Student: The target is a two-component system DNA-binding response regulator from Gammaproteobacteria.

Target sequence: MARGEFREDLYYRLNVVSLKIPALAERTEDIPLLANHLLRQAAERHKPFVRAFSTDAMKRLMTASWPGNVRQLVNVIEQCVALTSSPVISDALVEQALEGENTGAANLC

Starting minibinder sequence: SMRFRRLQRIRRRLRRLRRRAVRLGDRKLVADIDRLLKFVSQVLSKSENKGVPIADEEVEAAQSLYDELKAKVDEQ

Computed backbone of the complex, before any changes:
């Protein structure tokens, strides 16, 4: 197989077998709209006092790897809403929620 | 600063709104107003006492929450 044909064949088979959902980390420009939407939904149902992410909190969300994709983003945001005492979610709180989901090499798997 | 003055104005409006909510006897509205007053006062205090800059998001959240609380008080 020419190199191009082998790579295309492998790519095609991986797309058929595995669910081809674009990773959130590959489309970070979507994160602000999605995160703000999810925040409004979580806050409206349970904690309407919570209104926004700080600029630094949003930057942290955009730089995360998101191995759990949208499901992980939902969980992180719901944790932030549940734990915040402020209408503006801080970057520190986002970091804590991310560490609980992503980086617990000592704690998870 | 402009953000500081805006929050001071929101705090004054919240105090007036609180008196209206008390007269209505709506304990939940009073508690919600007090929660926002606490937030606004903390932001103003940090700015004045520690030089912490006031963020646009803080002013916008306070304004948005005030508008919602006012609408709830006005509906009664």
């Amino acid at each position: 197989m020419a190199r191009g044909e082998f790579r295309e064949d492998l790519y095609y088979r991986l797309n058929v077998v595995s669910l081809k959902i674009p990773a959130l980390a590959e489309r970070t420009e979507d994160i602000p709209l999605l995160a703000n939407h999810l925040l409004r939904q979580a806050a409206e149902r349970h904690k309407p006092f919570v209104r926004a992410f700080s600029t630094d909190a949003m930057k942290r969300l955009m730089t995360a790897s998101w191995p759990g994709n949208v499901r992980q983003l939902v969980n992180v945001i719901e944790q932030c809403v549940a734990l915040t005492s402020s209408p503006v979610i801080s970057d520190a709180l986002v970091e804590q929620a991310l560490e609980g989901e992503n980086t617990g090499a000592a704690n998870l798997c | 600063s402009m953000r500081f003055r805006r929050l001071q104005r929101i705090r004054r409006r919240l105090r007036r709104l609180r008196r209206r909510a008390v007269r209505l006897g709506d304990r939940k509205l009073v508690a919600d107003i007090d929660r926002l007053l606490k937030f606004v006062s903390q932001v103003l205090s940090k700015s004045e006492n520690k030089g912490v800059p006031i963020a646009d998001e803080e002013v916008e959240a306070a304004q948005s929450l005030y508008d919602e609380l006012k609408a709830k008080v006005d509906e009664q």

Tutor: Every structure here is a computed model of binder and target together, so the outcomes are predictions rather than measurements.

Student: The first candidate changes the binder from A to V at position 61. What happens?

Tutor: It is predicted to bind worse, so the starting design stays as the baseline. A61, on the binder's third helix, rests against the target's R51, and with valine the complex cannot be modelled confidently. A branched side chain may be too bulky there.

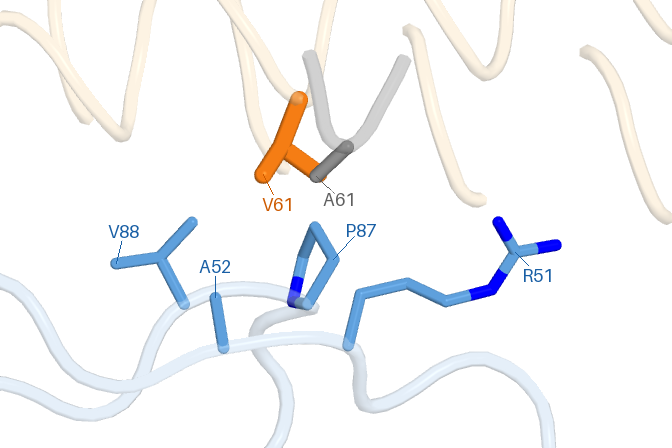
A to V at position 61, with the old side chain in gray, the new one in orange, and target residues R51, A52, P87 and V88 in blue. These views use one predicted model apiece and draw its polar contacts as dashes; the description keeps to bonds found in a majority of the models.

Student: What about F to V at position 39?

Tutor: This candidate is also predicted to bind worse and is set aside. F39, on the binder's second helix, lies against the target's P87, whereas valine gives no reliable placement. Aromatic rings often stack well on proline, which may be what valine lacks.

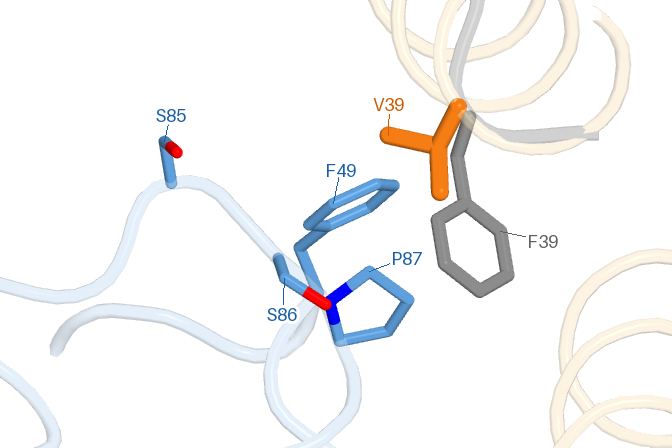
F to V at position 39, overlaid on the baseline pose near target F49, S86 and P87.

Student: And E to D at position 68?

Tutor: That one is predicted to bind better and becomes the baseline. Both acids form a salt bridge from the third helix to the target's R51, so the contacts alone do not explain the gain. Aspartate is one carbon shorter and may give up less freedom in making the pair.

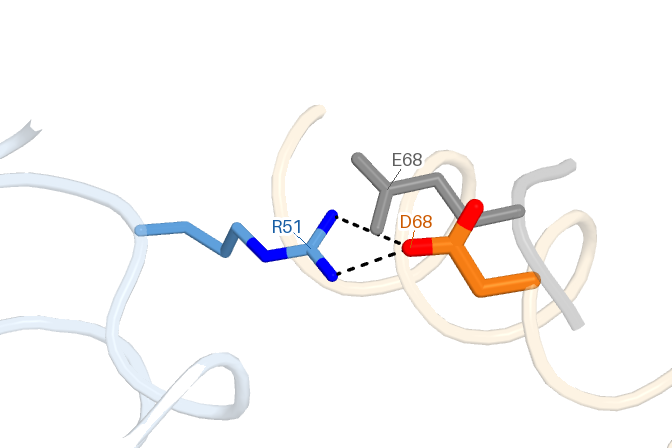
E to D at position 68, beside target R51.

Student: Suppose we combine F to P at position 39 with E to K at position 57.

Tutor: The pair is predicted to bind far worse, and neither is kept. In the baseline, E57 on the third helix touches the target's S54 and hydrogen bonds to the side chain and backbone of its T55. The candidate has no dependable bound arrangement. Lysine cannot accept hydrogen bonds as glutamate does, while proline removes the aromatic ring and tends to disrupt helices, so either could be responsible.

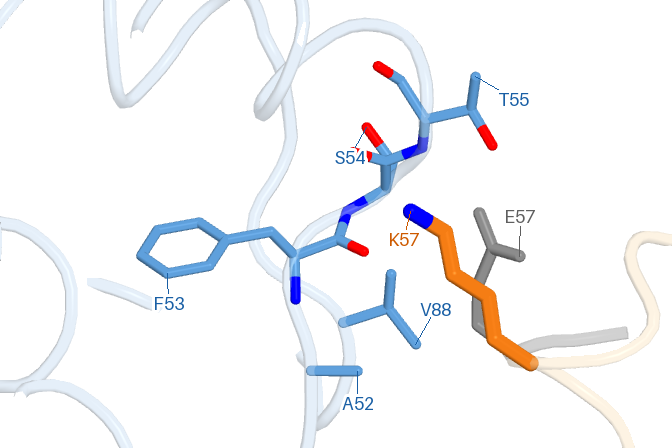
E to K at position 57, overlaid on the baseline pose near target S54, T55 and V88.

Student: How does F to I at position 39 fare with S to D at position 64?

Tutor: It is predicted to bind far worse, leaving the baseline unchanged. S64, on the third helix, normally hydrogen bonds to the target's R51, but the new contacts are too uncertain to describe. Isoleucine offers no flat ring, and an aspartate at 64 might repel the binder's own D68 one turn away. Their effects cannot be separated here.

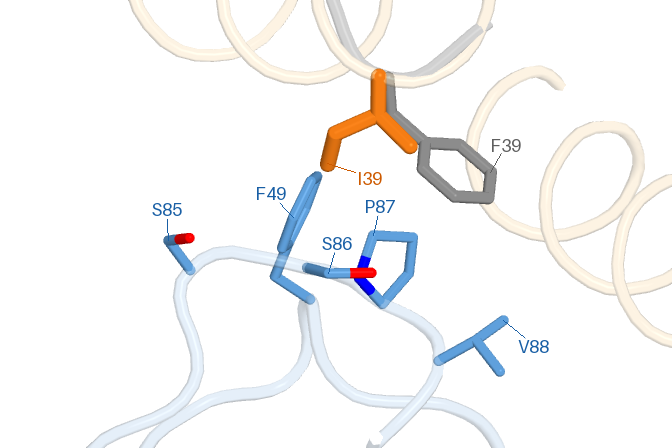
F to I at position 39, overlaid on the baseline pose near target F49, P87 and V88.

Student: What does F to L at position 39 do alone?

Tutor: With leucine, the design is predicted to bind far worse, so phenylalanine stays. No trustworthy interface emerges once the ring against the target's P87 is gone. Since leucine is also strongly hydrophobic, shape probably matters here as well as greasiness.

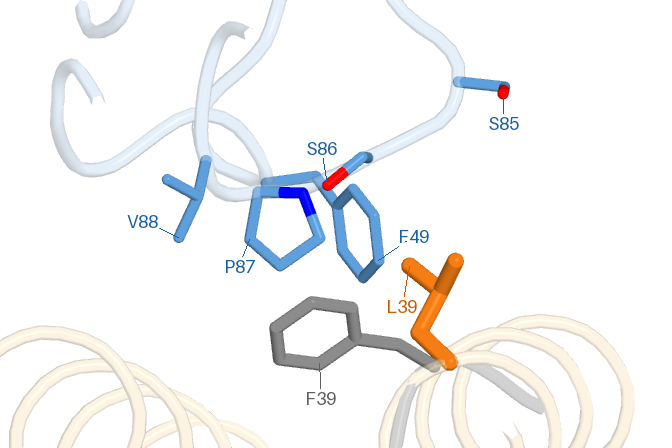
F to L at position 39, overlaid on the baseline pose near target S86, P87 and V88.

Student: Next is R to T at position 35, together with A to V at position 61.

Tutor: This candidate is predicted to bind far worse and is dropped. R35, on the second helix, lays its long side chain against the target's F49. Threonine may be too short for that, though the model cannot settle where this binder sits. Valine at 61 is already unfavorable alone, so threonine's share is unclear.

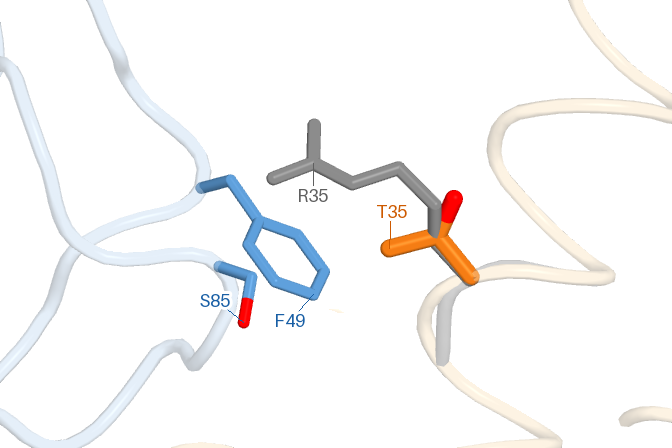
R to T at position 35, overlaid on the baseline pose near target F49 and S85.

Student: And F to W at position 39?

Tutor: The tryptophan candidate is predicted to bind far better, and W39 joins D68 in the baseline. Where phenylalanine meets only the target's P87, tryptophan covers S86, P87 and V88 and adds a hydrogen bond to S86. Its broad double ring, which carries a hydrogen bond donor, seems well suited to this partly polar, partly hydrophobic target loop.

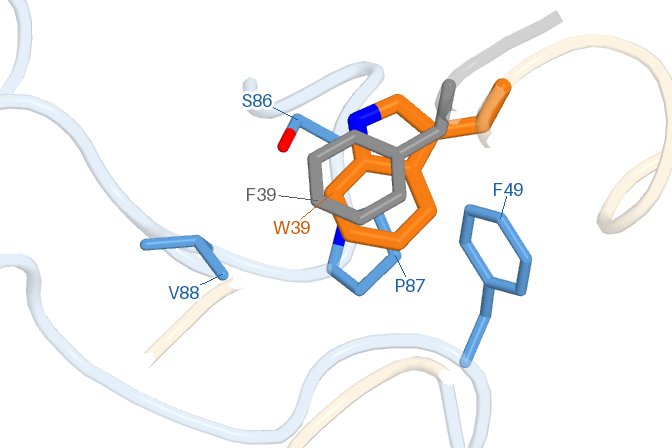
F to W at position 39, with target F49, S86, P87 and V88.

Student: What follows from K to N at position 38 plus W to Y at position 39?

Tutor: It is predicted to bind about as well, and the baseline stands. Neither residue at 38, on the second helix, holds a steady contact with the target. Tyrosine keeps the contact with the target's P87 but loses those with S86 and V88, so the contacts do not explain the tie. Another large, polar aromatic may serve as well, or the substitution at 38 may compensate.

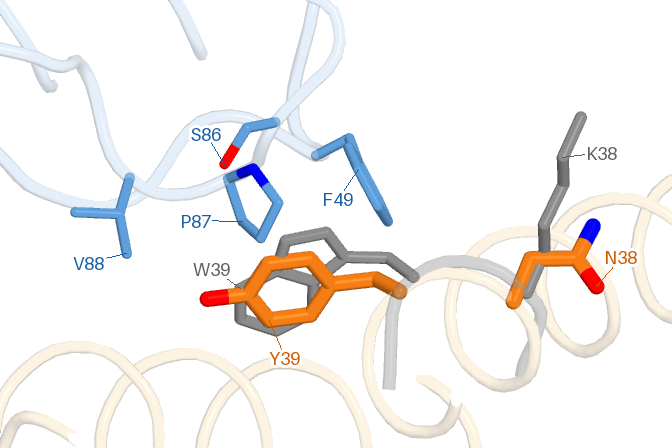
W to Y at position 39 and K to N at position 38, with target F49, S86, P87 and V88.

Student: How about E to S at position 57?

Tutor: That substitution is predicted to make the design bind worse, so E57 remains. Serine only grazes the target's V88, giving up glutamate's contact with S54 and its hydrogen bonds to T55. It is probably too short to reach those partners.

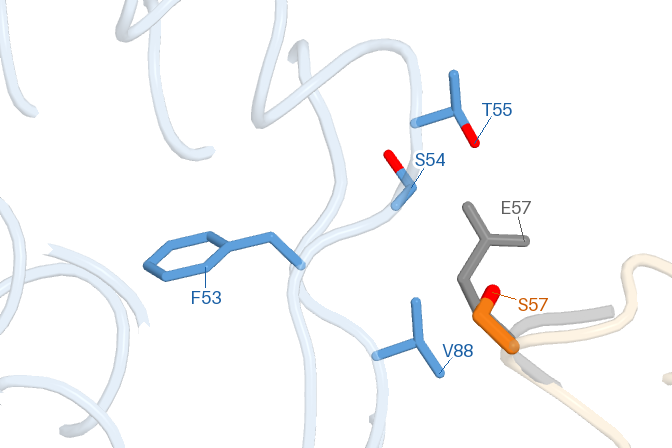
E to S at position 57, with target F53, S54, T55 and V88.

Student: What happens with A to I at position 61?

Tutor: It is predicted to bind far worse, and alanine is retained. The close fit against the target's R51 gives way to a complex with no clear geometry. Valine and isoleucine both doing poorly suggests little room here, and both are also less suited to a helix than alanine.

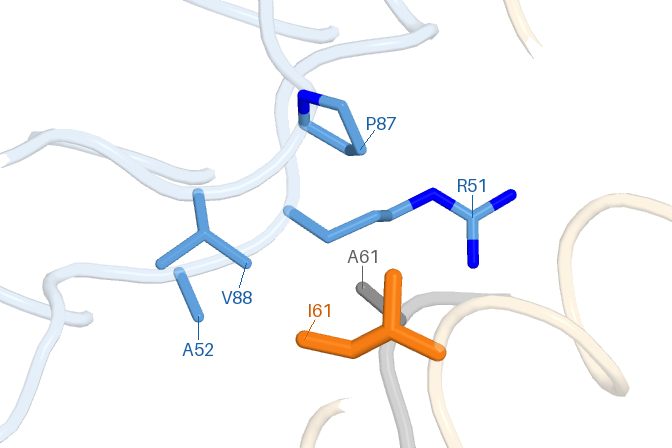
A to I at position 61, with target R51, A52, P87 and V88.

Student: Take E to N at position 60 with L to Y at position 69.

Tutor: Together they are predicted to bind better, and both enter the baseline. Both sit on the third helix, where neither old residue consistently touches the target. N60 does not either, while Y69 just brushes the target's F49. That light aromatic contact or the removal of a negative charge might help, but the contacts explain little and neither substitution can take the credit alone.

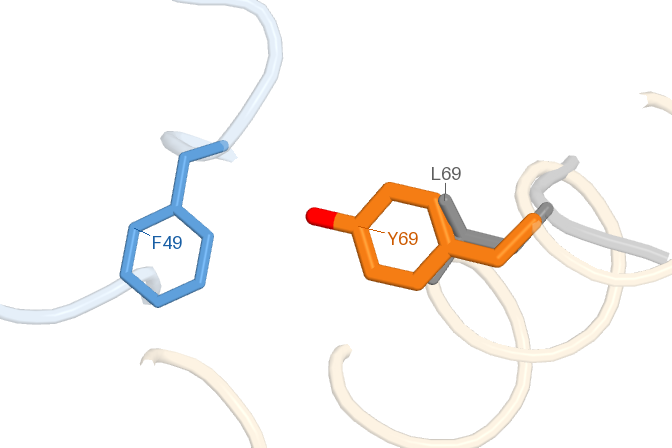
L to Y at position 69, beside target F49.

Student: What about L to V at position 36 with W to L at position 39?

Tutor: This pair is predicted to bind far worse and is discarded. In the baseline, L36 on the second helix presses against the target's F49, and W39 spans its S86 to V88. The candidate cannot be placed with confidence. Leucine at 39 is unfavorable even alone, so losing the ring may be enough, although the shorter valine could add to the damage.

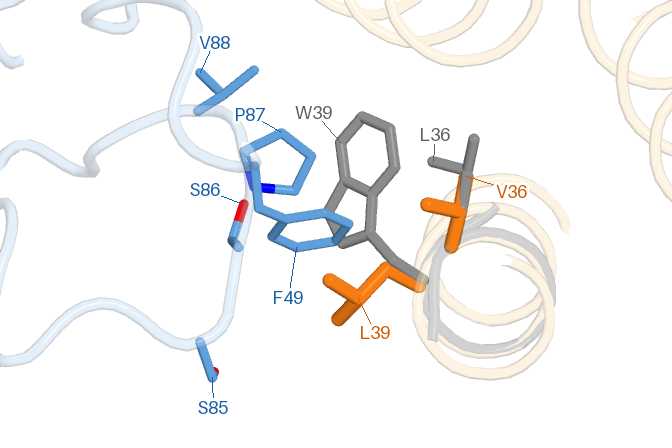
W to L at position 39 and L to V at position 36, overlaid on the baseline pose near target F49, S86, P87 and V88.

Student: And L to Y at position 36?

Tutor: The design is predicted to bind far worse, so L36 stays. Leucine's contact with the target's F49 disappears, and tyrosine finds no lasting partner on the target. The larger, rigid ring probably does not fit the space that leucine fills.

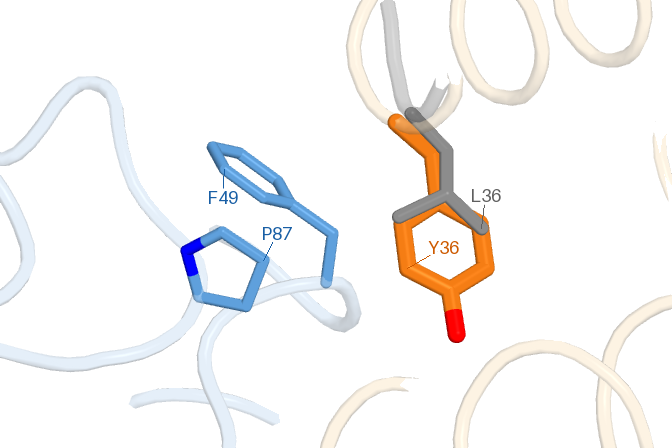
L to Y at position 36, with target F49 and P87.

Student: Consider W to H at position 39 along with Y to H at position 69.

Tutor: That candidate is predicted to bind worse and is not carried forward. H39 still meets the target's S86 and P87 but loses V88 and the hydrogen bond, while H69 loses the light touch on the target's F49. The binder's E57 and E58 pick up contacts with that same V88, apparently without making up the difference. Histidine's smaller ring may cover too little surface, though either position could contribute.

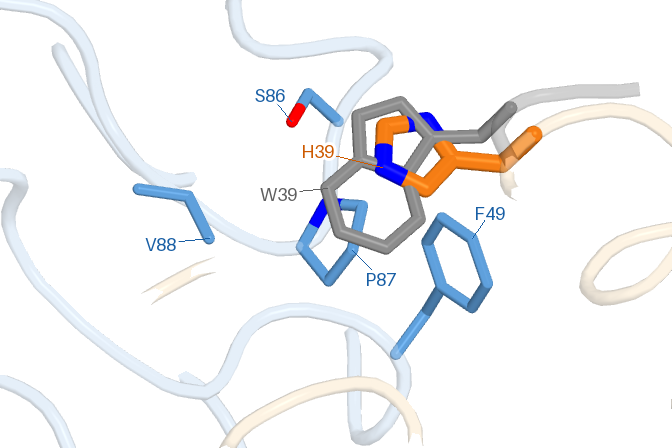
W to H at position 39, with target F49, S86, P87 and V88.

Student: How do E to Q at position 57 and L to Q at position 65 fare?

Tutor: With both, the design is predicted to bind far worse, and the baseline holds. L65, on the third helix, nestles among the target's F49, R51 and P87, and no convincing complex forms for the candidate. Glutamine probably puts a polar group in a largely hydrophobic spot. Removing the charge at 57 might also weaken the hydrogen bonds to the target's T55.

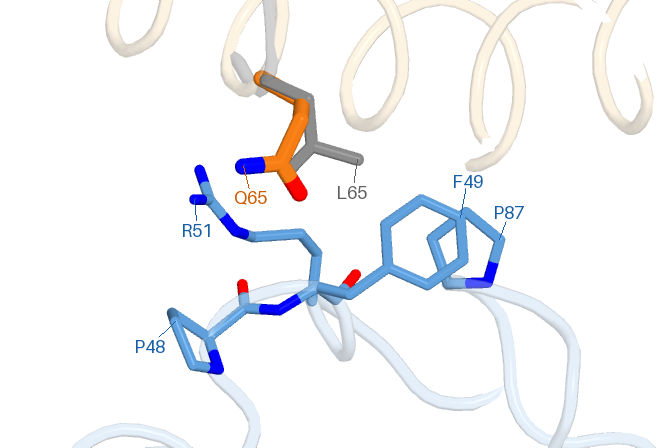
L to Q at position 65, overlaid on the baseline pose near target F49, R51 and P87.

Student: What about L to D at position 65?

Tutor: It too is predicted to bind far worse, so leucine is kept. No reliable contacts can be assigned to the aspartate. Although the target's R51 is nearby, burying a charge between its F49 and P87 is likely costly, and leucine's hydrophobic packing is lost as well.

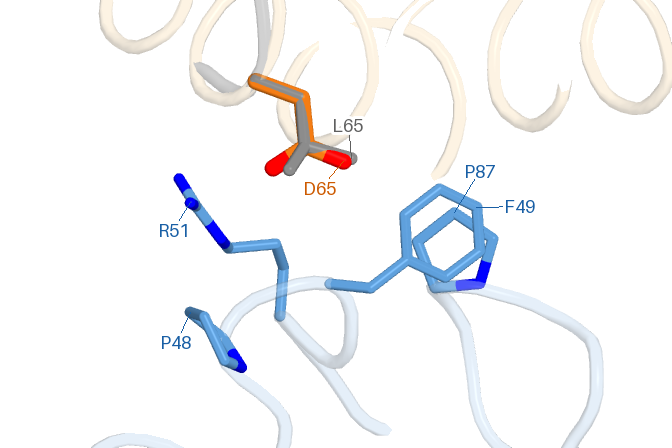
L to D at position 65, overlaid on the baseline pose near target F49, R51 and P87.

Student: And D to Q at position 68?

Tutor: The glutamine candidate is predicted to bind worse, and D68 stays. The salt bridge to the target's R51 becomes a hydrogen bond from a neutral side chain, which suggests that the negative charge itself is useful.

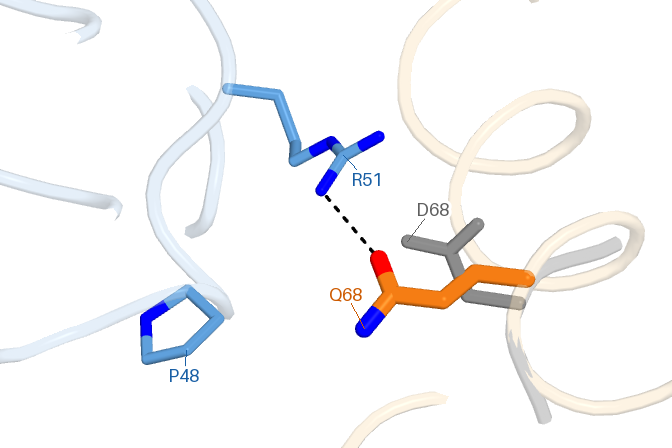
D to Q at position 68, with target P48 and R51.

Student: Which design comes out best overall?

Tutor: It carries F to W at position 39, E to N at position 60, E to D at position 68 and L to Y at position 69. It is predicted to bind far better than the start, with a confidently modelled interface.

Its sequence is: SMRFRRLQRIRRRLRRLRRRAVRLGDRKLVADIDRLLKWVSQVLSKSENKGVPIADEEVNAAQSLYDDYKAKVDEQ

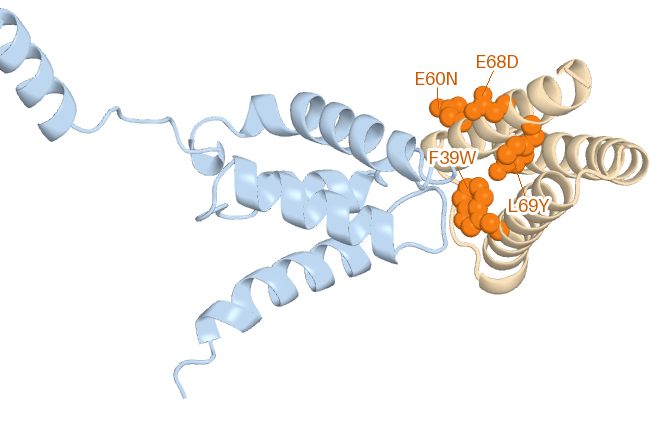
The whole final complex, with the target in pale blue, the binder in pale orange and the side chains that differ from the start as orange spheres.

Student: So what does this target want from a binder?

Tutor: The predictions favor two helices set against a surface made mostly of target loops. On the binder's second helix, they favor a large aromatic at 39 over the target's P87, with tryptophan best supported and tyrosine a possible alternative. L36 and R35 lie against the target's F49, although R35 also sits near the like charge of the target's K47 and is never varied alone.

On the third helix, they favor hydrophobic L65 among the target's F49, R51 and P87, and the long acid E57 reaching its T55. A small A61, a hydrogen-bonding S64 and a short, acidic D68 surround the target's R51. The binder's N60 and Y69 are supported only as a pair.

The predictions argue against aliphatic residues at 39, tyrosine at 36, branched side chains at 61, a short serine at 57, an acid or probably any polar group at 65, and loss of the charge at 68.